An asparagine flanked by glutamates marked the site on the target, a CdiI immunity protein domain-containing protein from Variovorax. The binder was a nanobody. Nothing here was measured: structures and effects on binding alike were computed predictions.

Target sequence: MKRYELIENLTEVYFGQDYDYFGETGAEIMAEYRKACTPAELEALRVEIVDFMRSHPDLETDFPRRFERPAQPEDFGSTIREFLESVLAALK

Starting nanobody: QVQLQESGGGLVQPGGSLRLSCAASGFSSIIYALSWVRQAPGEGREWVSSILLAIGKTWYADSVKGRFTIARDNVKNTLYLLMDSLKSDDTAVYYCAKGSGYYNIEKYDYWGQGTQVTVSS

Predicted starting complex, target first:
Amino acid sequence: MKRYELIENLTEVYFGQDYDYFGETGAEIMAEYRKACTPAELEALRVEIVDFMRSHPDLETDFPRRFERPAQPEDFGSTIREFLESVLAALK
Amino acid sequence: QVQLQESGGGLVQPGGSLRLSCAASGFSSIIYALSWVRQAPGEGREWVSSILLAIGKTWYADSVKGRFTIARDNVKNTLYLLMDSLKSDDTAVYYCAKGSGYYNIEKYDYWGQGTQVTVSS
Repeated sequence: MKRYELIENLTEVYFGQDYDYFGETGAEIMAEYRKACTPAELEALRVEIVDFMRSHPDLETDFPRRFERPAQPEDFGSTIREFLESVLAALK
Repeated sequence: QVQLQESGGGLVQPGGSLRLSCAASGFSSIIYALSWVRQAPGEGREWVSSILLAIGKTWYADSVKGRFTIARDNVKNTLYLLMDSLKSDDTAVYYCAKGSGYYNIEKYDYWGQGTQVTVSS
């Protein structure tokens, strides 16, 4: 299993070019995501995000170099840090 | 472990039809897409179609749109590719695949062994 597979899935599918298929807000999109996840996947995504943020102090540079830039609904902020923190909050 | 196994390939005349199957196991999550990819002799791999399991959304390459249908049997956990109006250009090995997303075949992590489709008069 490749590193950060769940972050990659989240950004490419749920917050990708077809994001509006899942919802109009980040909260709505995350609600659909959670419906599709097993409990283990939710925990694994949380762990991936925490690990990536800890390992990459310059999120605004490093995240888009590794992943597609996510579509960011207004409720999920305008920076990568705000996006990731909003996802983490939605996983609680 | 994720395991994907294709079947249903064969020899068919132009204008004919085939149904490919992919038996999928080793994962229970529906956050992913499953995809069909084909490779003609001497060519690179070509994305054909994907389905997002959670909501049943489907996508098709322009070269197959209107002729091929991707479908899933949730009870049997089996992915299908229904191919109609087959042309000689559809001759290829067809693979079932799974990865993080659905368009970028370079990011697919799991591949079946492939099944040969030959369209010839």

Residues were numbered sequentially along each chain. The asparagine, target N9, formed hydrogen bonds to the nanobody backbone at I31 in CDR1 and S100 in CDR3. CDR2 lay against target V13, Y21 and F22, while CDR3 lysines met target E5, E8 and E12. Each mutant was made from the best design so far.

With S29->R, predicted binding went down. The CDR1 serine had hydrogen-bonded to target E41, whereas the arginine could not be placed reliably. A long, flexible cation was apparently no substitute for the short hydroxyl, even beside an acid, and serine stayed.

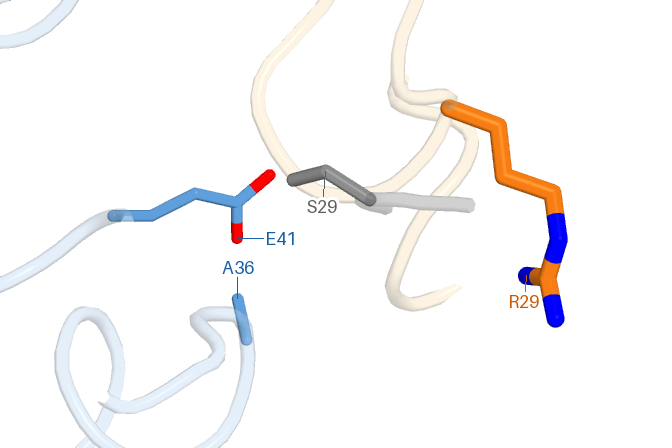
S29->R near target A36 and E41, with the old side chain gray, the new one orange and target residues blue. These views use one predicted model apiece and draw its polar contacts as dashes; the text counts only contacts that most of the models share.

The D109->N mutant looked like a wash in the predictions. The CDR3 aspartate had rested against target K2, close to the like-charged E5; asparagine only grazed both. Relief of repulsion may have offset the lost contact, and the mutation was not kept.

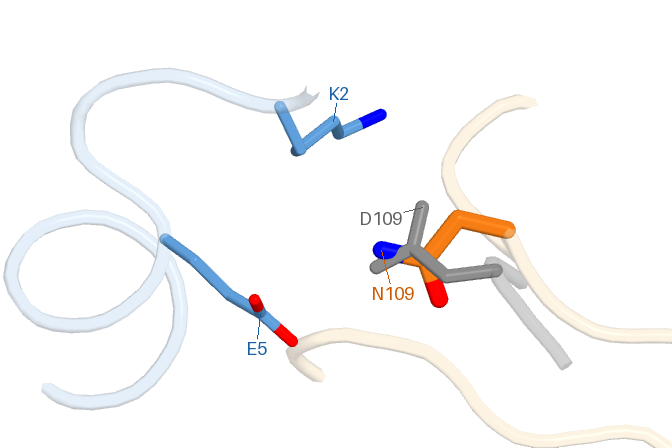
D109->N beside target K2 and E5.

When I30->W was made, the nanobody was predicted to bind about equally well. This CDR1 position gave up its packing against target A36, and the indole merely brushed target E41. The extra bulk found little use, so isoleucine remained.

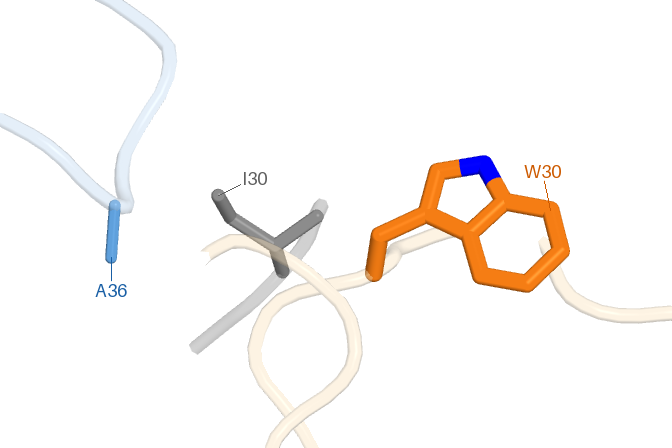
I30->W beside target A36.

A54->S was computed to bind far more tightly than the best design so far, and was carried forward. Alanine and serine alike only skimmed target Y14 and A36 from CDR2, so direct contacts did not explain the gain. Elsewhere, hydrogen bonds appeared between the binder's I31 backbone and target Y14, and between binder Y32 and target E5, suggesting a better seating of CDR1.

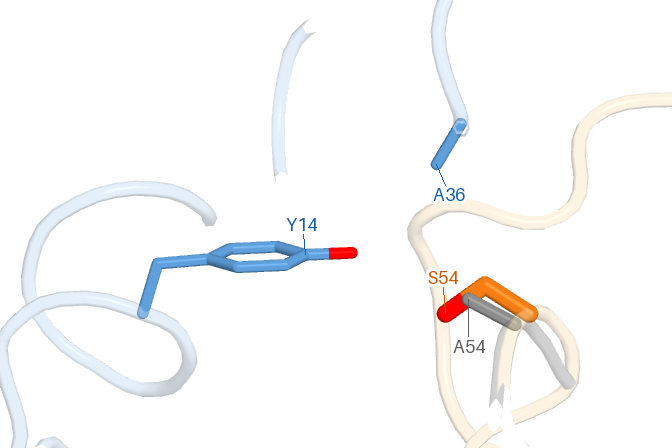
A54->S with target Y14 and A36.

Had S100->Y been adopted, the modelled hold on the target would have been far weaker. The CDR3 serine had leaned on target E8; tyrosine kept the backbone bond to target N9, packed against E5 and N9, and hydrogen-bonded to E5. Despite new polar contacts elsewhere, binder Y32 lost its packing on those same residues and I31 its bond to target Y14. The ring probably crowded CDR1 aside.

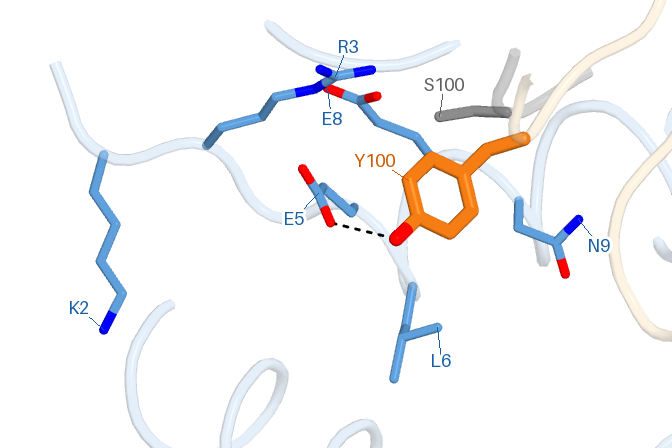
S100->Y among target residues including E5, E8 and N9.

With S100->G, predicted binding fell, and serine was retained. The backbone bond to target N9 survived, but packing against target E8 vanished, as did binder K107's salt bridge to E8 and binder Y32's bond to target E5. A side chain here seemed to help steady its neighbours.

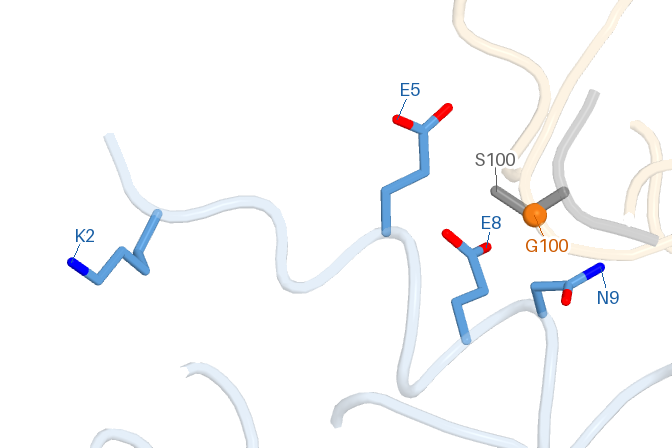
S100->G with target K2, E5, E8 and N9.

The L52->V mutant looked like a step backward in the model and was dropped. Both side chains reached target V13 and F22 from CDR2, and binder S54 even gained a hydrogen bond to target Y14. The contacts left the decline unexplained, although valine may have filled this hydrophobic patch less well.

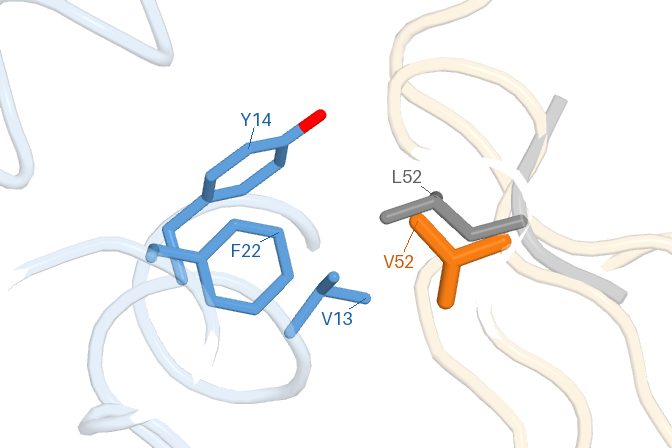
L52->V against target V13, Y14 and F22.

When S100->Y/K107->N was made, the nanobody was predicted to bind far worse. Tyrosine again settled on target E5 and N9, while CDR1 lost its bonds to target E5 and Y14. The asparagine in CDR3 also surrendered the lysine's salt bridges to target E8 and E12. Because tyrosine alone had been very costly, the asparagine's share was unclear. Neither was kept.

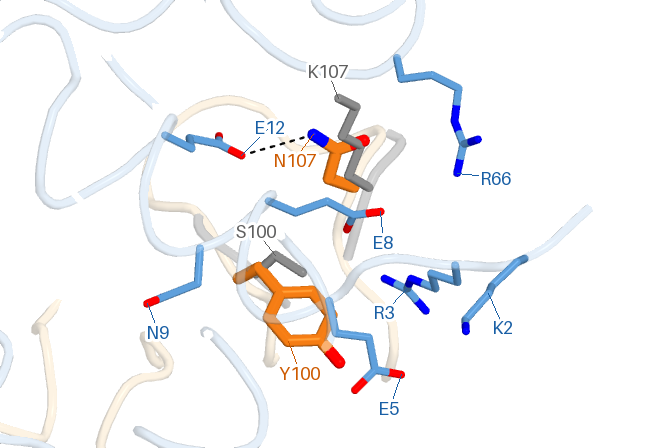
S100->Y/K107->N with target residues including E5, E8, N9 and E12.

W59->Y was computed to bind far more loosely than the best design so far, and was rejected. Like the CDR2 tryptophan, tyrosine hydrogen-bonded to target D18, and it added packing there. The losses lay in CDR1, where I31 let go of target Y14 and Y32 of target E5. Perhaps reaching D18 with a different ring shifted the whole nanobody.

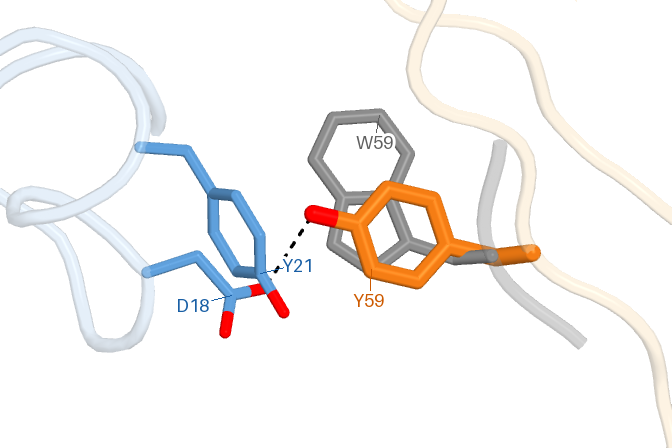
W59->Y beside target D18 and Y21.

Had W59->K/S100->T been adopted, the predicted grip would have been far weaker. Lysine replaced the hydrogen bond to target D18 with a salt bridge, and threonine extended the packing from target E8 to E5 and N9. Yet the bond between binder I31 and target Y14 disappeared again. Neither mutation could be blamed individually.

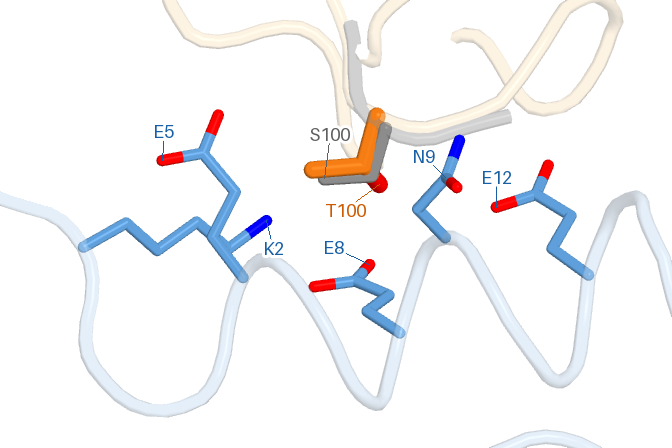
S100->T with target K2, E5, E8, N9 and E12.

With K107->D, predicted binding dropped sharply, so lysine stayed. Its salt bridges to target E8 and E12 gave way to a carboxylate facing those same acids, making repulsion the likely cause. Binder I31 and W59 also lost their respective bonds to target Y14 and D18.

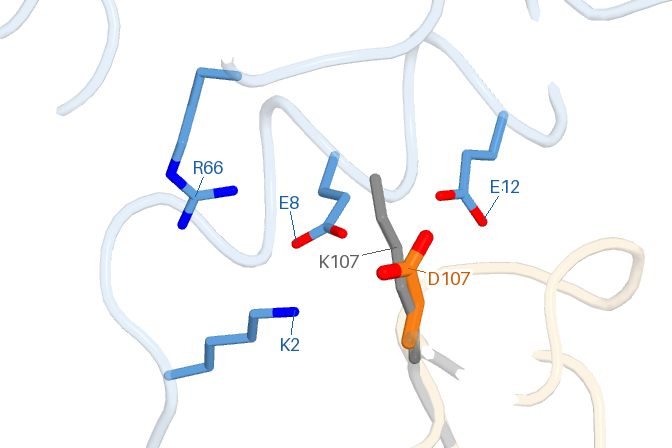
K107->D with target K2, E8, E12 and R66.

The A33->P mutant looked like an improvement in the predictions and joined A54->S in the best design so far. The CDR1 alanine had made no lasting contact, whereas proline rested on target V13. Its ring supplied nonpolar surface and may have stiffened the loop. Binder S54 gained a bond to target Y14 and binder K98 a salt bridge to target E5, although CDR1 gave up some contact with target E5 and N9.

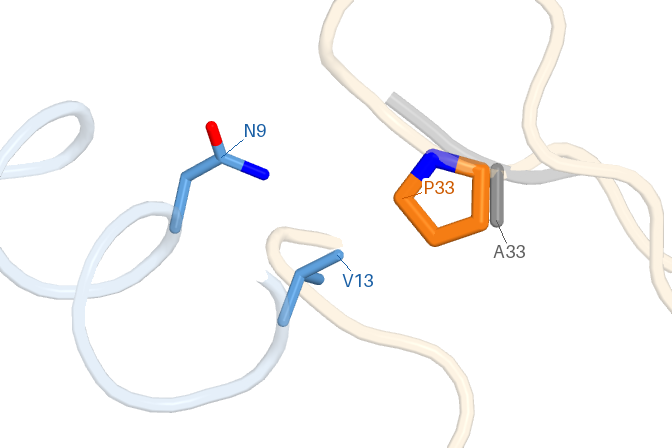
A33->P beside target N9 and V13.

When Y103->F was made, the nanobody was expected to bind worse. The CDR3 tyrosine had lain against target Q17 and hydrogen-bonded to D18; phenylalanine scarcely reached target E12 and D18. The hydroxyl probably anchored the ring on this polar loop, and tyrosine was retained.

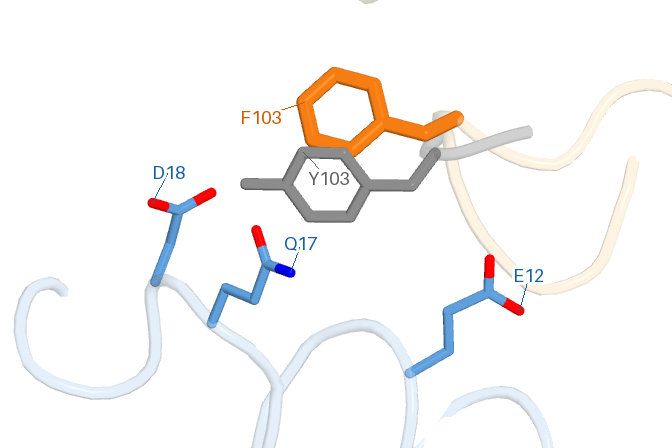
Y103->F with target E12, Q17 and D18.

I30->V was computed to be about level with the best design so far, and was not taken up. Valine covered target A36 as isoleucine had. Together with the tryptophan result, this suggested a position tolerant of different hydrophobic sizes.

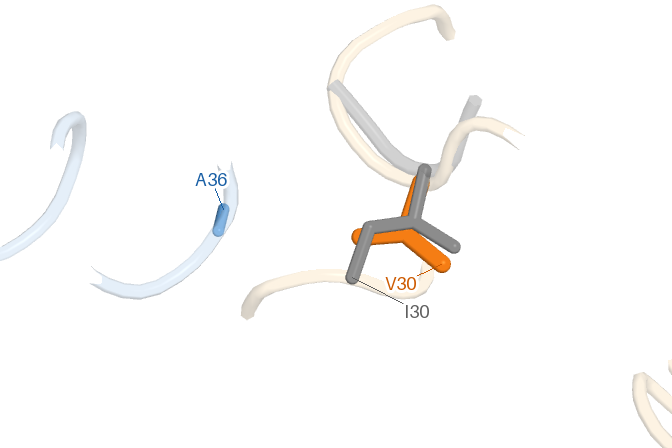
I30->V beside target A36.

With S100->N/G101->S, the target was predicted to be held more tightly, and both mutations were adopted. Where S100 had packed against target E8 and N9 and bonded only through its backbone, asparagine hydrogen-bonded to target E5, E8 and N9 and also reached V13. An amide, both donor and acceptor, suited that polar helix face. Binder position 101 made only glancing contact before and after, and binder W59 lost its bond to target D18. Asparagine supplied the visible gains, but serine may have shaped the loop, so credit belonged to the pair.

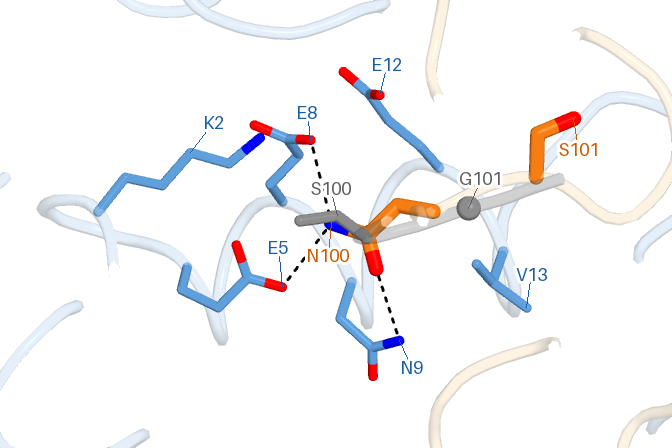
S100->N/G101->S with target residues including E5, E8, N9 and V13.

With L52->Y, predicted binding fell steeply, and leucine stayed. Leucine had by now settled against target Y14 and F22, whereas tyrosine lay on V13 and F22. Binder I31 lost its bond to target Y14, and binder N100 its bonds to target E5 and E8, as though the larger ring had wedged the surfaces apart.

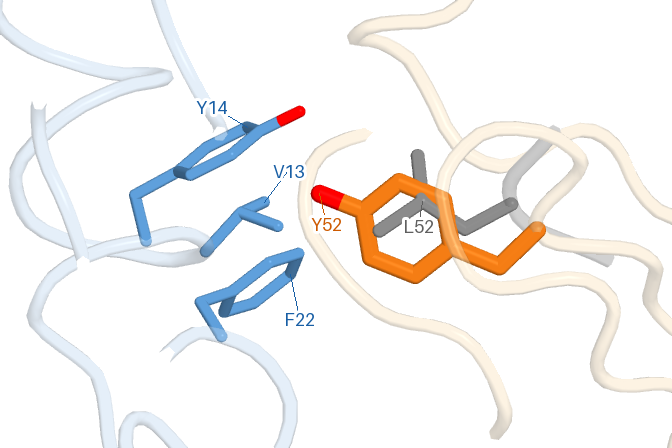
L52->Y against target V13, Y14 and F22.

The N104->D/Y108->F mutant looked neutral in the model and was set aside. Neither CDR3 position touched the target consistently, before or after. Binder K107 lost its salt bridge to target E12, at no evident cost.

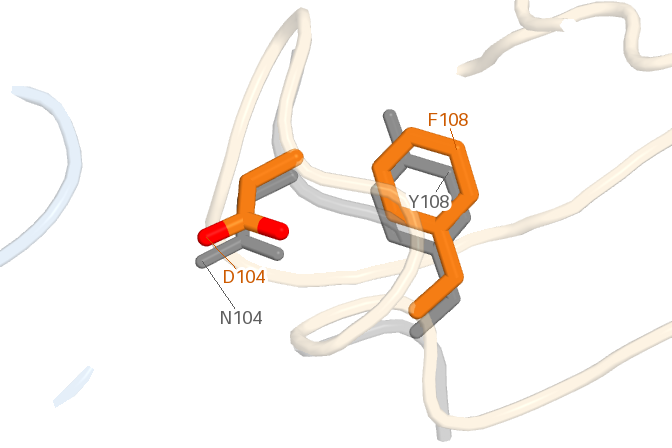
N104->D/Y108->F, with no target residue near enough to be drawn.

The best design overall carried A33->P/A54->S/S100->N/G101->S. It was predicted to bind far better than the starting nanobody, with a confidently modelled interface.

Final nanobody: QVQLQESGGGLVQPGGSLRLSCAASGFSSIIYPLSWVRQAPGEGREWVSSILLSIGKTWYADSVKGRFTIARDNVKNTLYLLMDSLKSDDTAVYYCAKGNSYYNIEKYDYWGQGTQVTVSS

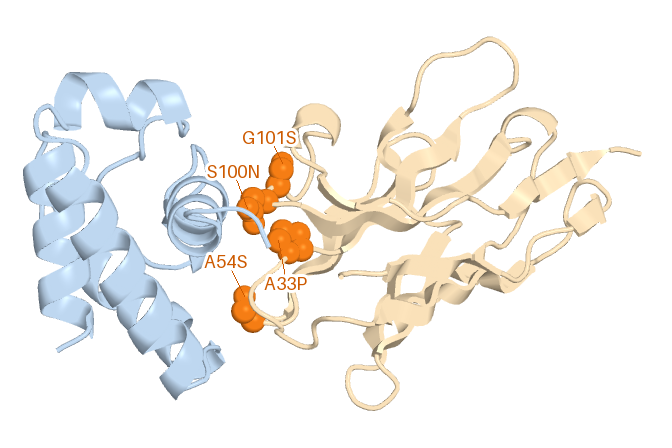
The final complex, with the target pale blue, the nanobody pale orange and side chains that differ from the start as orange spheres.

The predictions favored a binder whose CDR1 backbone, at I31, bonded to target N9 and Y14; the Y14 bond was lost in every large setback. Nearby, they favored proline at binder position 33 against target V13, and a small hydroxyl at 54 beside target Y14. The hydrophobic patch around target F22 suited leucine at binder position 52 over a shorter or bulkier residue. The acidic helix was best met by asparagine at 100, paired with serine at 101, and a positive charge at 107. The region around target Q17, D18 and Y21 favored tryptophan at binder position 59 and tyrosine at 103.

Binder positions 30, 104, 108 and 109 tolerated the changes tried. The predictions argued against arginine at 29, glycine or tyrosine at 100, an acid at 107, and new local contacts that came at the expense of the seating of CDR1.